Reading a small helical binder, one mutation at a time

Our target was a hydrogenase expression/formation protein from Gammaproteobacteria, and the sequence shown may be only one domain of it. Target: MSALIDRLTTEQGYPVAKLDTIDDLVAANDFLVLFFTNDPARCPESNDVAVILPELQWAFQNRFQVAVVDRESEQALKKRYPFNQWPALVVLQRGIPLEVISRVRDWAEYRAILEPLLVAGSQSEQPISNTRLS

The binder was a 68-residue minibinder made of three helices. Starting design: SKDELEEELLEIVKALIRKNNLSPSEFVDFWKIASRFVEKVEDINSEELEKKIEEMFKEFLKAREKLQ

Folding the sequences together gives this model.
Amino acid sequence: MSALIDRLTTEQGYPVAKLDTIDDLVAANDFLVLFFTNDPARCPESNDVAVILPELQWAFQNRFQVAVVDRESEQALKKRYPFNQWPALVVLQRGIPLEVISRVRDWAEYRAILEPLLVAGSQSEQPISNTRLS
Amino acid sequence: SKDELEEELLEIVKALIRKNNLSPSEFVDFWKIASRFVEKVEDINSEELEKKIEEMFKEFLKAREKLQ
């Protein structure tokens, strides 16, 4: 696992999604984004997405939680939440997959996909503890 | 190593964005430019990296000012 991805769980505090914890994560979070990284040595865009994710979450006022998918659970969770290309962000609402964002994207693309999903039915809290650019 | 170079890059980019109070959009767009440079560069030390990234950042800001 790369240092940039490791910092998502060790510094940013994102939970790790495993096959045996995914249901708890889904139950705790109205919107949950699963980050599937593959092997970063073979999939270097995973590092780009890892850098982007905290900024993206902050820009959407923490309306979604992020979980980094455990490498040993990736194949099992991919069967449950399918996607075609690596890396992938799978956007869940109450456990229902709404969208898949594969590969690193431009800001405008992230906004075009996420903004309509997050607008309608959610009243997000404004957490003070999520520090931008930490 | 490449991992160490990307970690150093992240700290440089964070500092530049904070000093200039730039948006998440600008962070994401500049990160993609800077990371592509780092993927292609060979044998760069920390001082050379920081100098080159600062040059790229100035050009990035100049280009975005023209679009506004």

Let me show you how it sat. Helices 1 and 2 did the work. On helix 1, E7 and E11 paired with the target's positively charged R7, E6 hydrogen-bonded to the target's N47, and L10 lay against L4 and V51. K14 sat near R7, positive beside positive. On helix 2, P24 rested on the target's W58, A59 and W107. F27 covered V51 and E55, V28 met I52 and W107, and W31, S35 and R36 all engaged D48. K32 paired with D106, while D29 and E39 each sat near a target residue of their own negative charge, D106 and D48.

Please keep one thing in mind: the structures and the binding effects I describe are all computed, not measured. Whether any of these designs really binds is unknown.

Each candidate was built on the best design so far, which I'll call the parent sequence.

The first candidate was P24A + S35K. Under these mutations, predicted affinity for the target went down, by a large margin. In the parent sequence, P24 lay against W58, A59 and W107, and S35 hydrogen-bonded to D48. The candidate gave no placement clear enough to read contacts from, so the contacts can't say which mutation did the harm. The parent sequence stayed as it was.

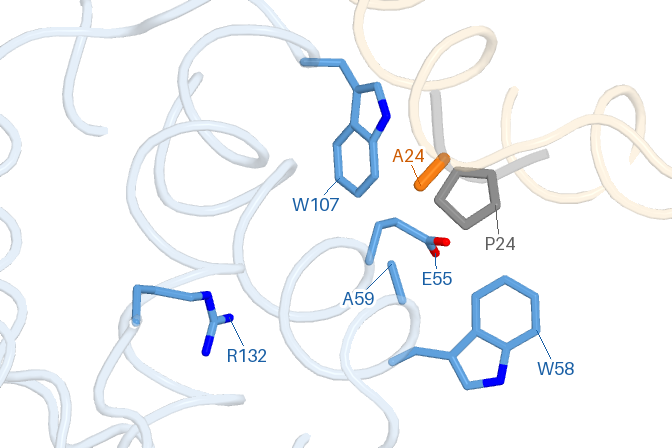
P24A in close-up, with the old side chain in gray, the new one in orange, and the target's E55, W58, A59, W107 and R132 in blue. In every panel, a dashed line is a polar contact in that particular model; the text follows the consensus of the predictions, so the two can differ.

Next came P24Y, alone. It was classed as strongly affinity-reducing, again by prediction. Y24 kept no lasting contact with the target, and E7 lost its salt bridge with R7 on the other helix. So one substitution disturbed more than its own neighborhood, but the contacts don't show why tyrosine failed here. It was not carried forward.

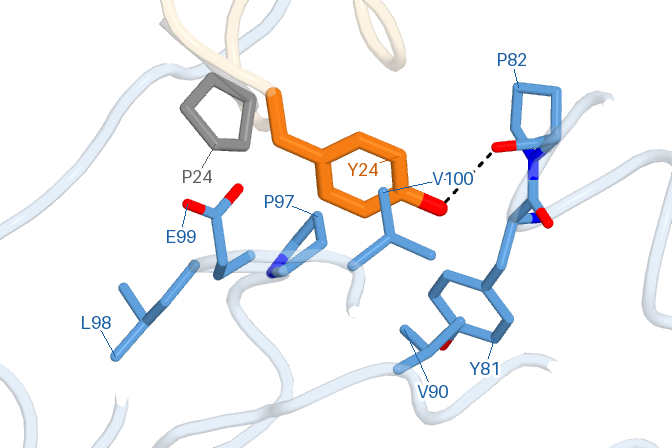
P24Y, with the old binder laid onto the new pose and the target's Y81, P82, V90, P97, L98, E99 and V100 drawn.

The next candidate was K14F + P24F. The pair appeared highly detrimental to predicted binding. K14 had been close to the like-charged R7 while also touching L133, and P24 had its usual tryptophan neighbors. No trustworthy arrangement came out of the modelling, so the two effects can't be separated or explained. The parent sequence was kept.

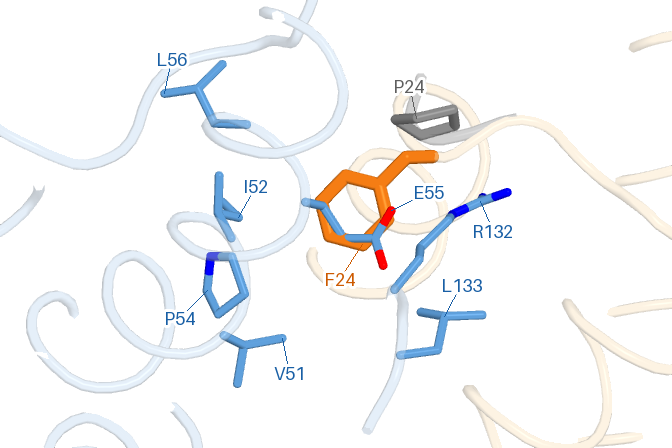
P24F, with the variant laid onto the earlier design's pose and the target's V51, I52, P54, E55, L56, R132 and L133 drawn.

Then we had E7D + F27V + E39S. This variant, set against the parent sequence, was predicted to be a far weaker binder of the target. E7 had paired with R7, F27 had covered V51 and E55, and E39 had sat near D48. The new pose was too uncertain to interpret. Valine is smaller than phenylalanine and may have covered V51 less well, but with three mutations together that remains a suspicion. None was kept.

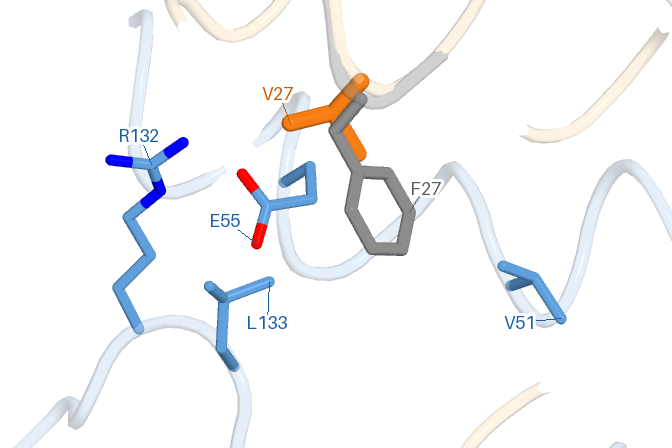
F27V, with the variant laid onto the earlier design's pose and the target's V51, E55, R132 and L133 drawn.

The next candidate was E7L + P24R + E39Y. Following these mutations, predicted binding to the target was enhanced. L7 gave up the salt bridge but still lay against A3 and R7. R24 formed a salt bridge with E55 and kept touching W58 and W107. Y39 replaced a negative charge near D48 with a hydrogen bond to D48 and another to the backbone of P44. Relief of that like-charge clash probably helped, though no single mutation can take the credit. All three were carried forward into a new parent sequence.

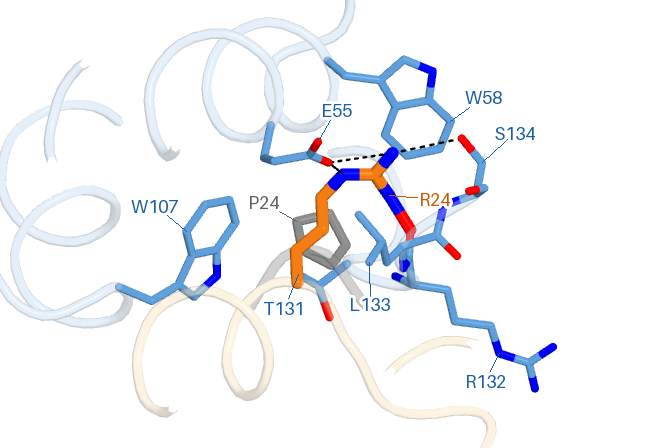
P24R, with the target's E55, W58, W107, T131, R132, L133 and S134 drawn.

On that background came L7E + V28E. Introduced into this binder, the pair was predicted to be a severe setback for binding. L7E merely restored the starting residue, whereas V28E put a negative charge where valine had faced I52 and W107. A charge suits that largely nonpolar spot poorly, so V28E is the likelier culprit, but no clear pose emerged to confirm it. Neither was kept.

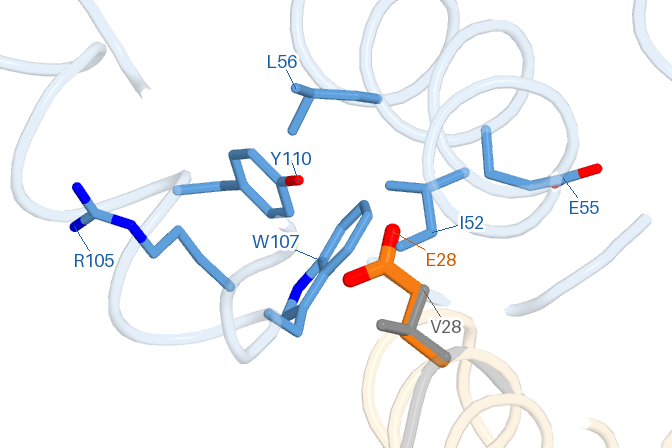
V28E, with the variant laid onto the earlier design's pose and the target's I52, E55, L56, R105, W107 and Y110 drawn.

Next was E6L, on its own. Under E6L, predicted affinity for the target went up. E6 had touched L4 and hydrogen-bonded to N47. L6 lost the hydrogen bond but stayed against both residues, and the neighboring L7 now reached L4 as well. The likely reason is that a nonpolar side chain suits L4 better than a charged one. Because the mutation was tested alone, the gain belongs to it, and E6L joined the parent sequence.

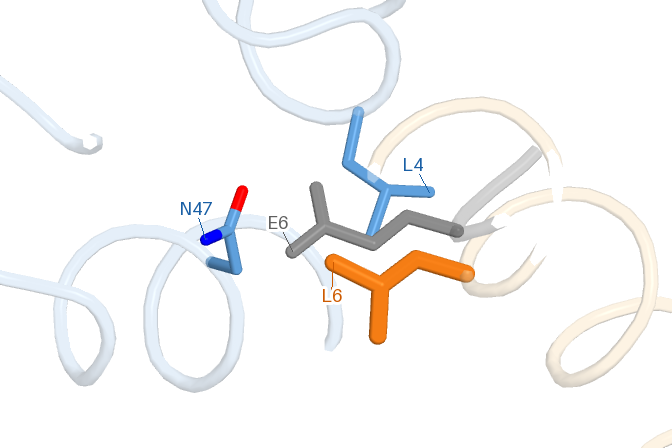
E6L, with the target's L4 and N47 drawn.

The next candidate was L7E + R24H + R36K. Its classification was affinity-neutral, as predicted. E7 regained the salt bridge with R7 but lost L4. H24 kept both tryptophans and hydrogen-bonded to E55. K36 no longer held D48, as R36 had. Gains and losses may have offset one another, and the parent sequence stood.

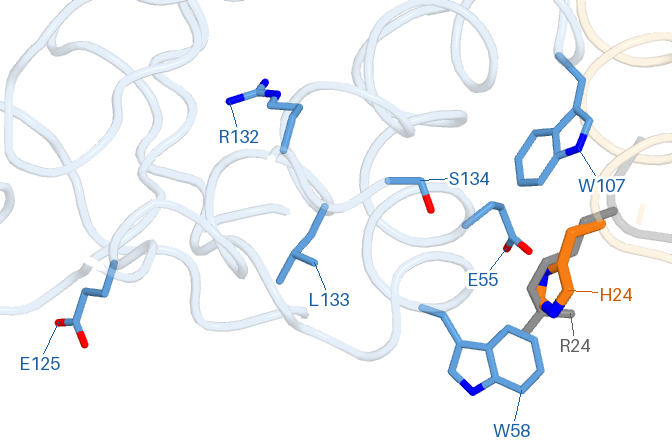
R24H, with the target's E55, W58, W107, E125, R132, L133 and S134 drawn.

Then came L7E + Y39E. The pair appeared detrimental to predicted binding. E7 again swapped L4 for a salt bridge with R7. E39 kept only P44, losing both of tyrosine's hydrogen bonds. L7E had just been tolerated in other company, so suspicion falls on Y39E, which returned a negative charge to the vicinity of D48. The parent sequence was unchanged.

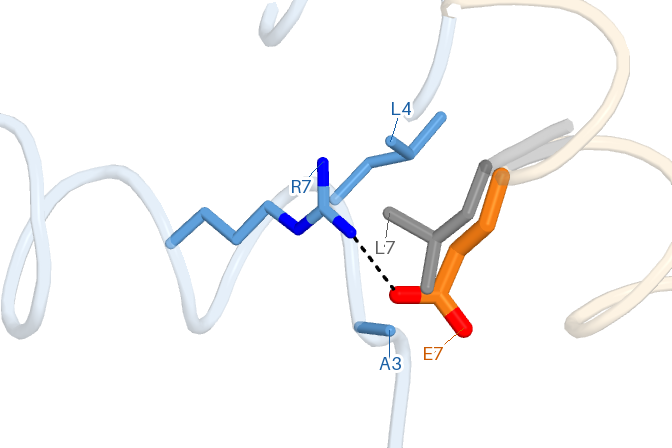
L7E, with the target's A3, L4 and R7 drawn.

Next was I17M + S25Y + Y39I. This variant, set against the parent sequence, was predicted to be a much weaker binder. Residue 17 had no target contact before or after, and Y25 still met W107. I39 had only a faint touch on P44, and the whole binder shifted. Isoleucine's side chain can't hydrogen-bond to D48, which may have contributed, but the mutations weren't separated. None was kept.

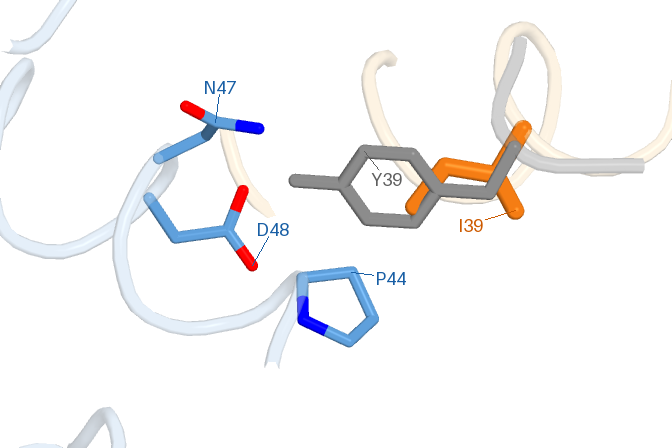
Y39I, with the target's P44, N47 and D48 drawn.

The next candidate was R24T, a single mutation. Following R24T, predicted binding to the target was essentially unaltered. The salt bridge with E55 and the contact with W58 disappeared, while T24 kept E55 and W107 within reach and added I128. The charge pair, then, seems dispensable in this background. R24 stayed in the parent sequence.

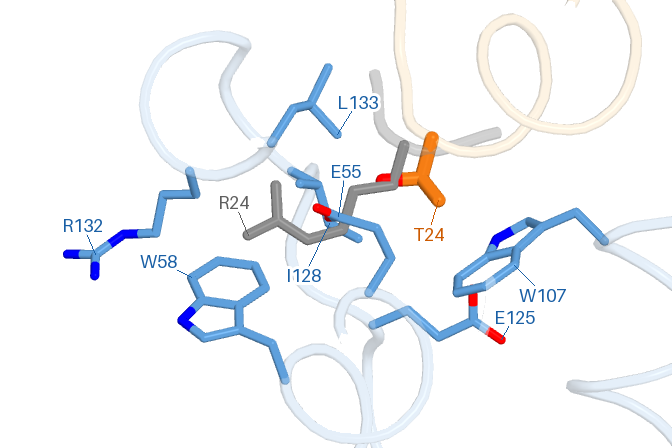
R24T, with the target's E55, W58, W107, E125, I128, R132 and L133 drawn.

Then K32L + R64K. Introduced into this binder, the pair was predicted to be an improvement for binding. K32 had paired with D106 and touched V104. L32 gave up the salt bridge but lay against D48, V104 and D106. Residue 64, on helix 3, had no target contact either way, so K32L is the likelier source, perhaps because leucine suits V104. Still, the two weren't tested apart, and both were carried forward.

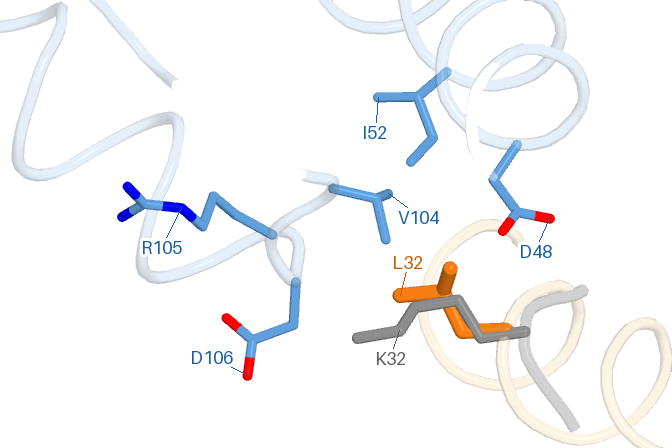
K32L, with the target's D48, I52, V104, R105 and D106 drawn.

Next was D29L, alone. Under D29L, predicted affinity for the target went down. You might have expected relief, since D29 sat near the negative D106. But its side chain also hydrogen-bonded to the backbone of W107, and leucine can't replace that. L29 made no lasting contact, and L32 lost V104 and D106. D29 remained.

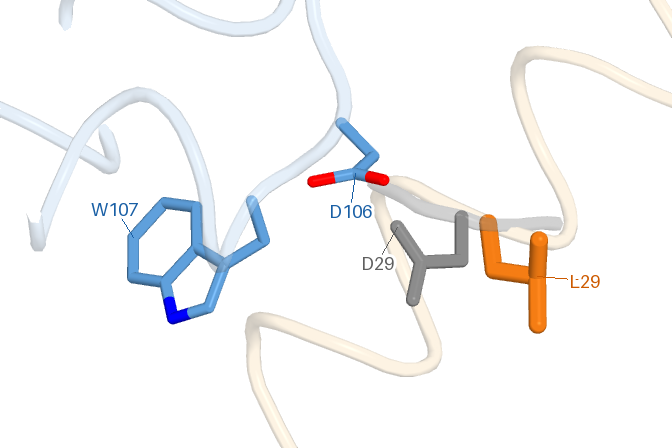
D29L, with the target's D106 and W107 drawn.

The next candidate was E11R + Y39H, classed as affinity-neutral by prediction. E11 had only grazed R7, and R11 met nothing. H39 kept P44 and its hydrogen bond to D48, losing the one to the backbone of P44. Histidine is also aromatic and polar, which may be why it could stand in. The parent sequence was retained.

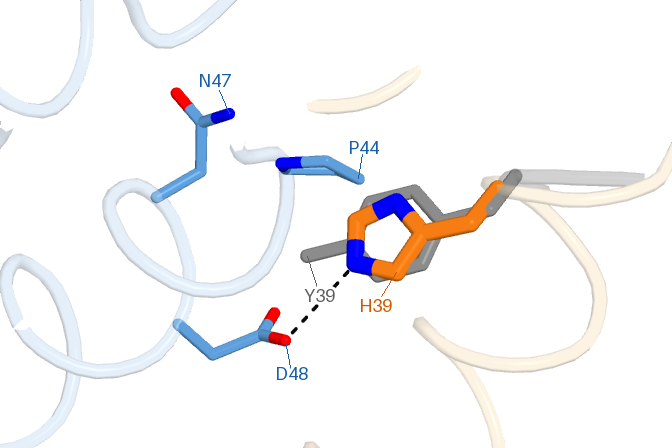
Y39H, with the target's P44, N47 and D48 drawn.

Then E26D + N45S + L67N. Together they appeared inconsequential for predicted binding. None of the three positions touched the target before or after, which fits the result. R24 did lose its contact with E55, without visible cost. The parent sequence stayed put.

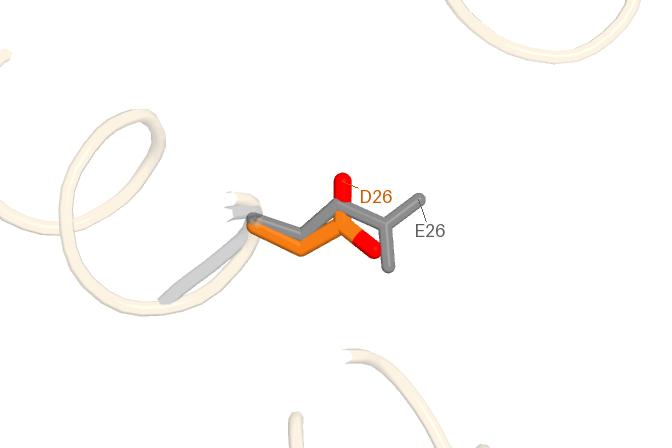
E26D, where no target residue is close enough to be drawn.

Next, L10I. This variant, set against the parent sequence, was predicted to be an equivalent binder. I10 lay against V51 just as L10 had, one nonpolar side chain for another of the same size. L6 lost L4 and L7 lost R7, yet the overall prediction hardly moved. L10 was kept.

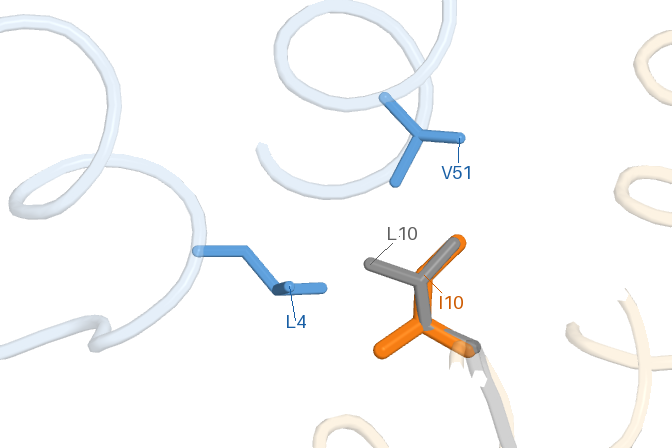
L10I, with the target's L4 and V51 drawn.

The next candidate was W31H. Following W31H, predicted binding to the target was about unaltered. W31 had touched L4, D48 and V51 and hydrogen-bonded to D48, whereas H31 kept only V51. The contacts alone don't explain why so much could go at so little cost. W31 stayed.

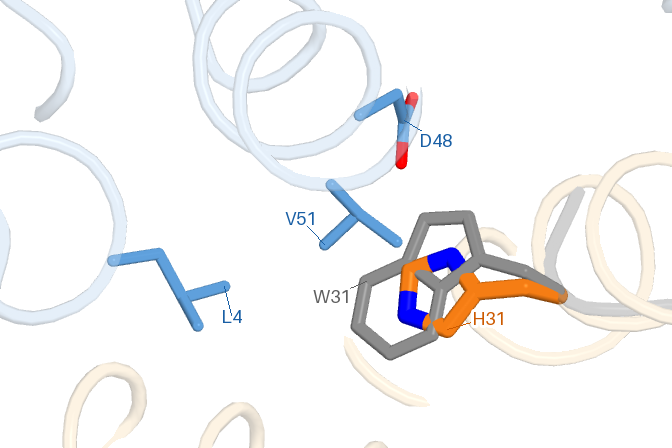
W31H, with the target's L4, D48 and V51 drawn.

Then came D3L + D29T + L32R. Introduced into this binder, the trio was predicted to be a severe setback. L3 lost the hydrogen bond D3 had made to the backbone of A3, and T29 made no lasting contact. R32 did form a salt bridge with D106, but that didn't rescue the design. Losing two hydrogen-bonding aspartates may be the reason, though the shares can't be divided. The parent sequence was left alone.

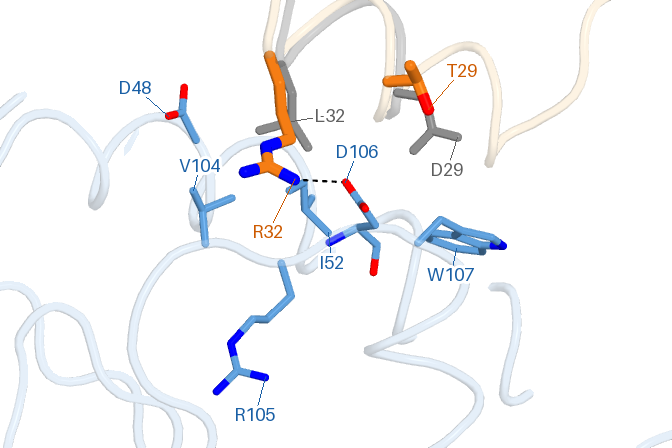
D29T and L32R, with the target's D48, I52, V104, R105, D106 and W107 drawn.

That left the parent sequence from K32L + R64K as the overall best, predicted to be far better than the start. It carries E6L, E7L, P24R, K32L, E39Y and R64K. Final design: SKDELLLELLEIVKALIRKNNLSRSEFVDFWLIASRFVYKVEDINSEELEKKIEEMFKEFLKAKEKLQ

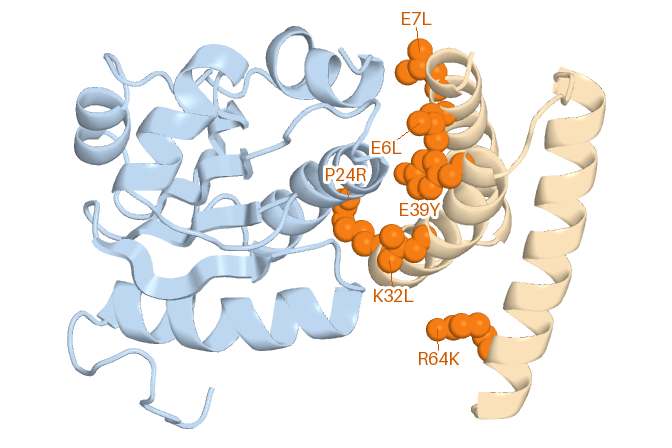
The whole final complex, with the target in pale blue, the binder in pale orange, and the side chains that differ from the start as orange spheres.

So what does this target want from a binder, as far as the predictions go? On helix 1, they favor nonpolar side chains facing L4 and V51. Leucine at 6 is the clearest case, having been tested alone, and at 10 leucine and isoleucine did equally well. At 7, leucine came in with a winning group, but glutamate was tolerated in one combination, so the preference is soft.

On helix 2, the predictions favor keeping V28 nonpolar against I52 and W107, and F27 large against V51, though both warnings come from grouped mutations. D29 deserves protection: losing it alone was costly, despite the nearby D106. At 32, leucine looks better than a positive charge, again from grouped evidence. At 39, they favor a polar aromatic residue near P44 and D48. Tyrosine and histidine served, while glutamate and isoleucine appeared in losing groups.

Position 24 calls for caution. Arginine, histidine and threonine were all accepted in the improved background, but tyrosine alone was very costly in the original one, and alanine and phenylalanine failed in company. W31 looks more replaceable than its contacts suggest. Above all, the predictions warn against placing a negative charge beside D48 or among the nonpolar neighbors of V28, and against assuming that every salt bridge pays for itself.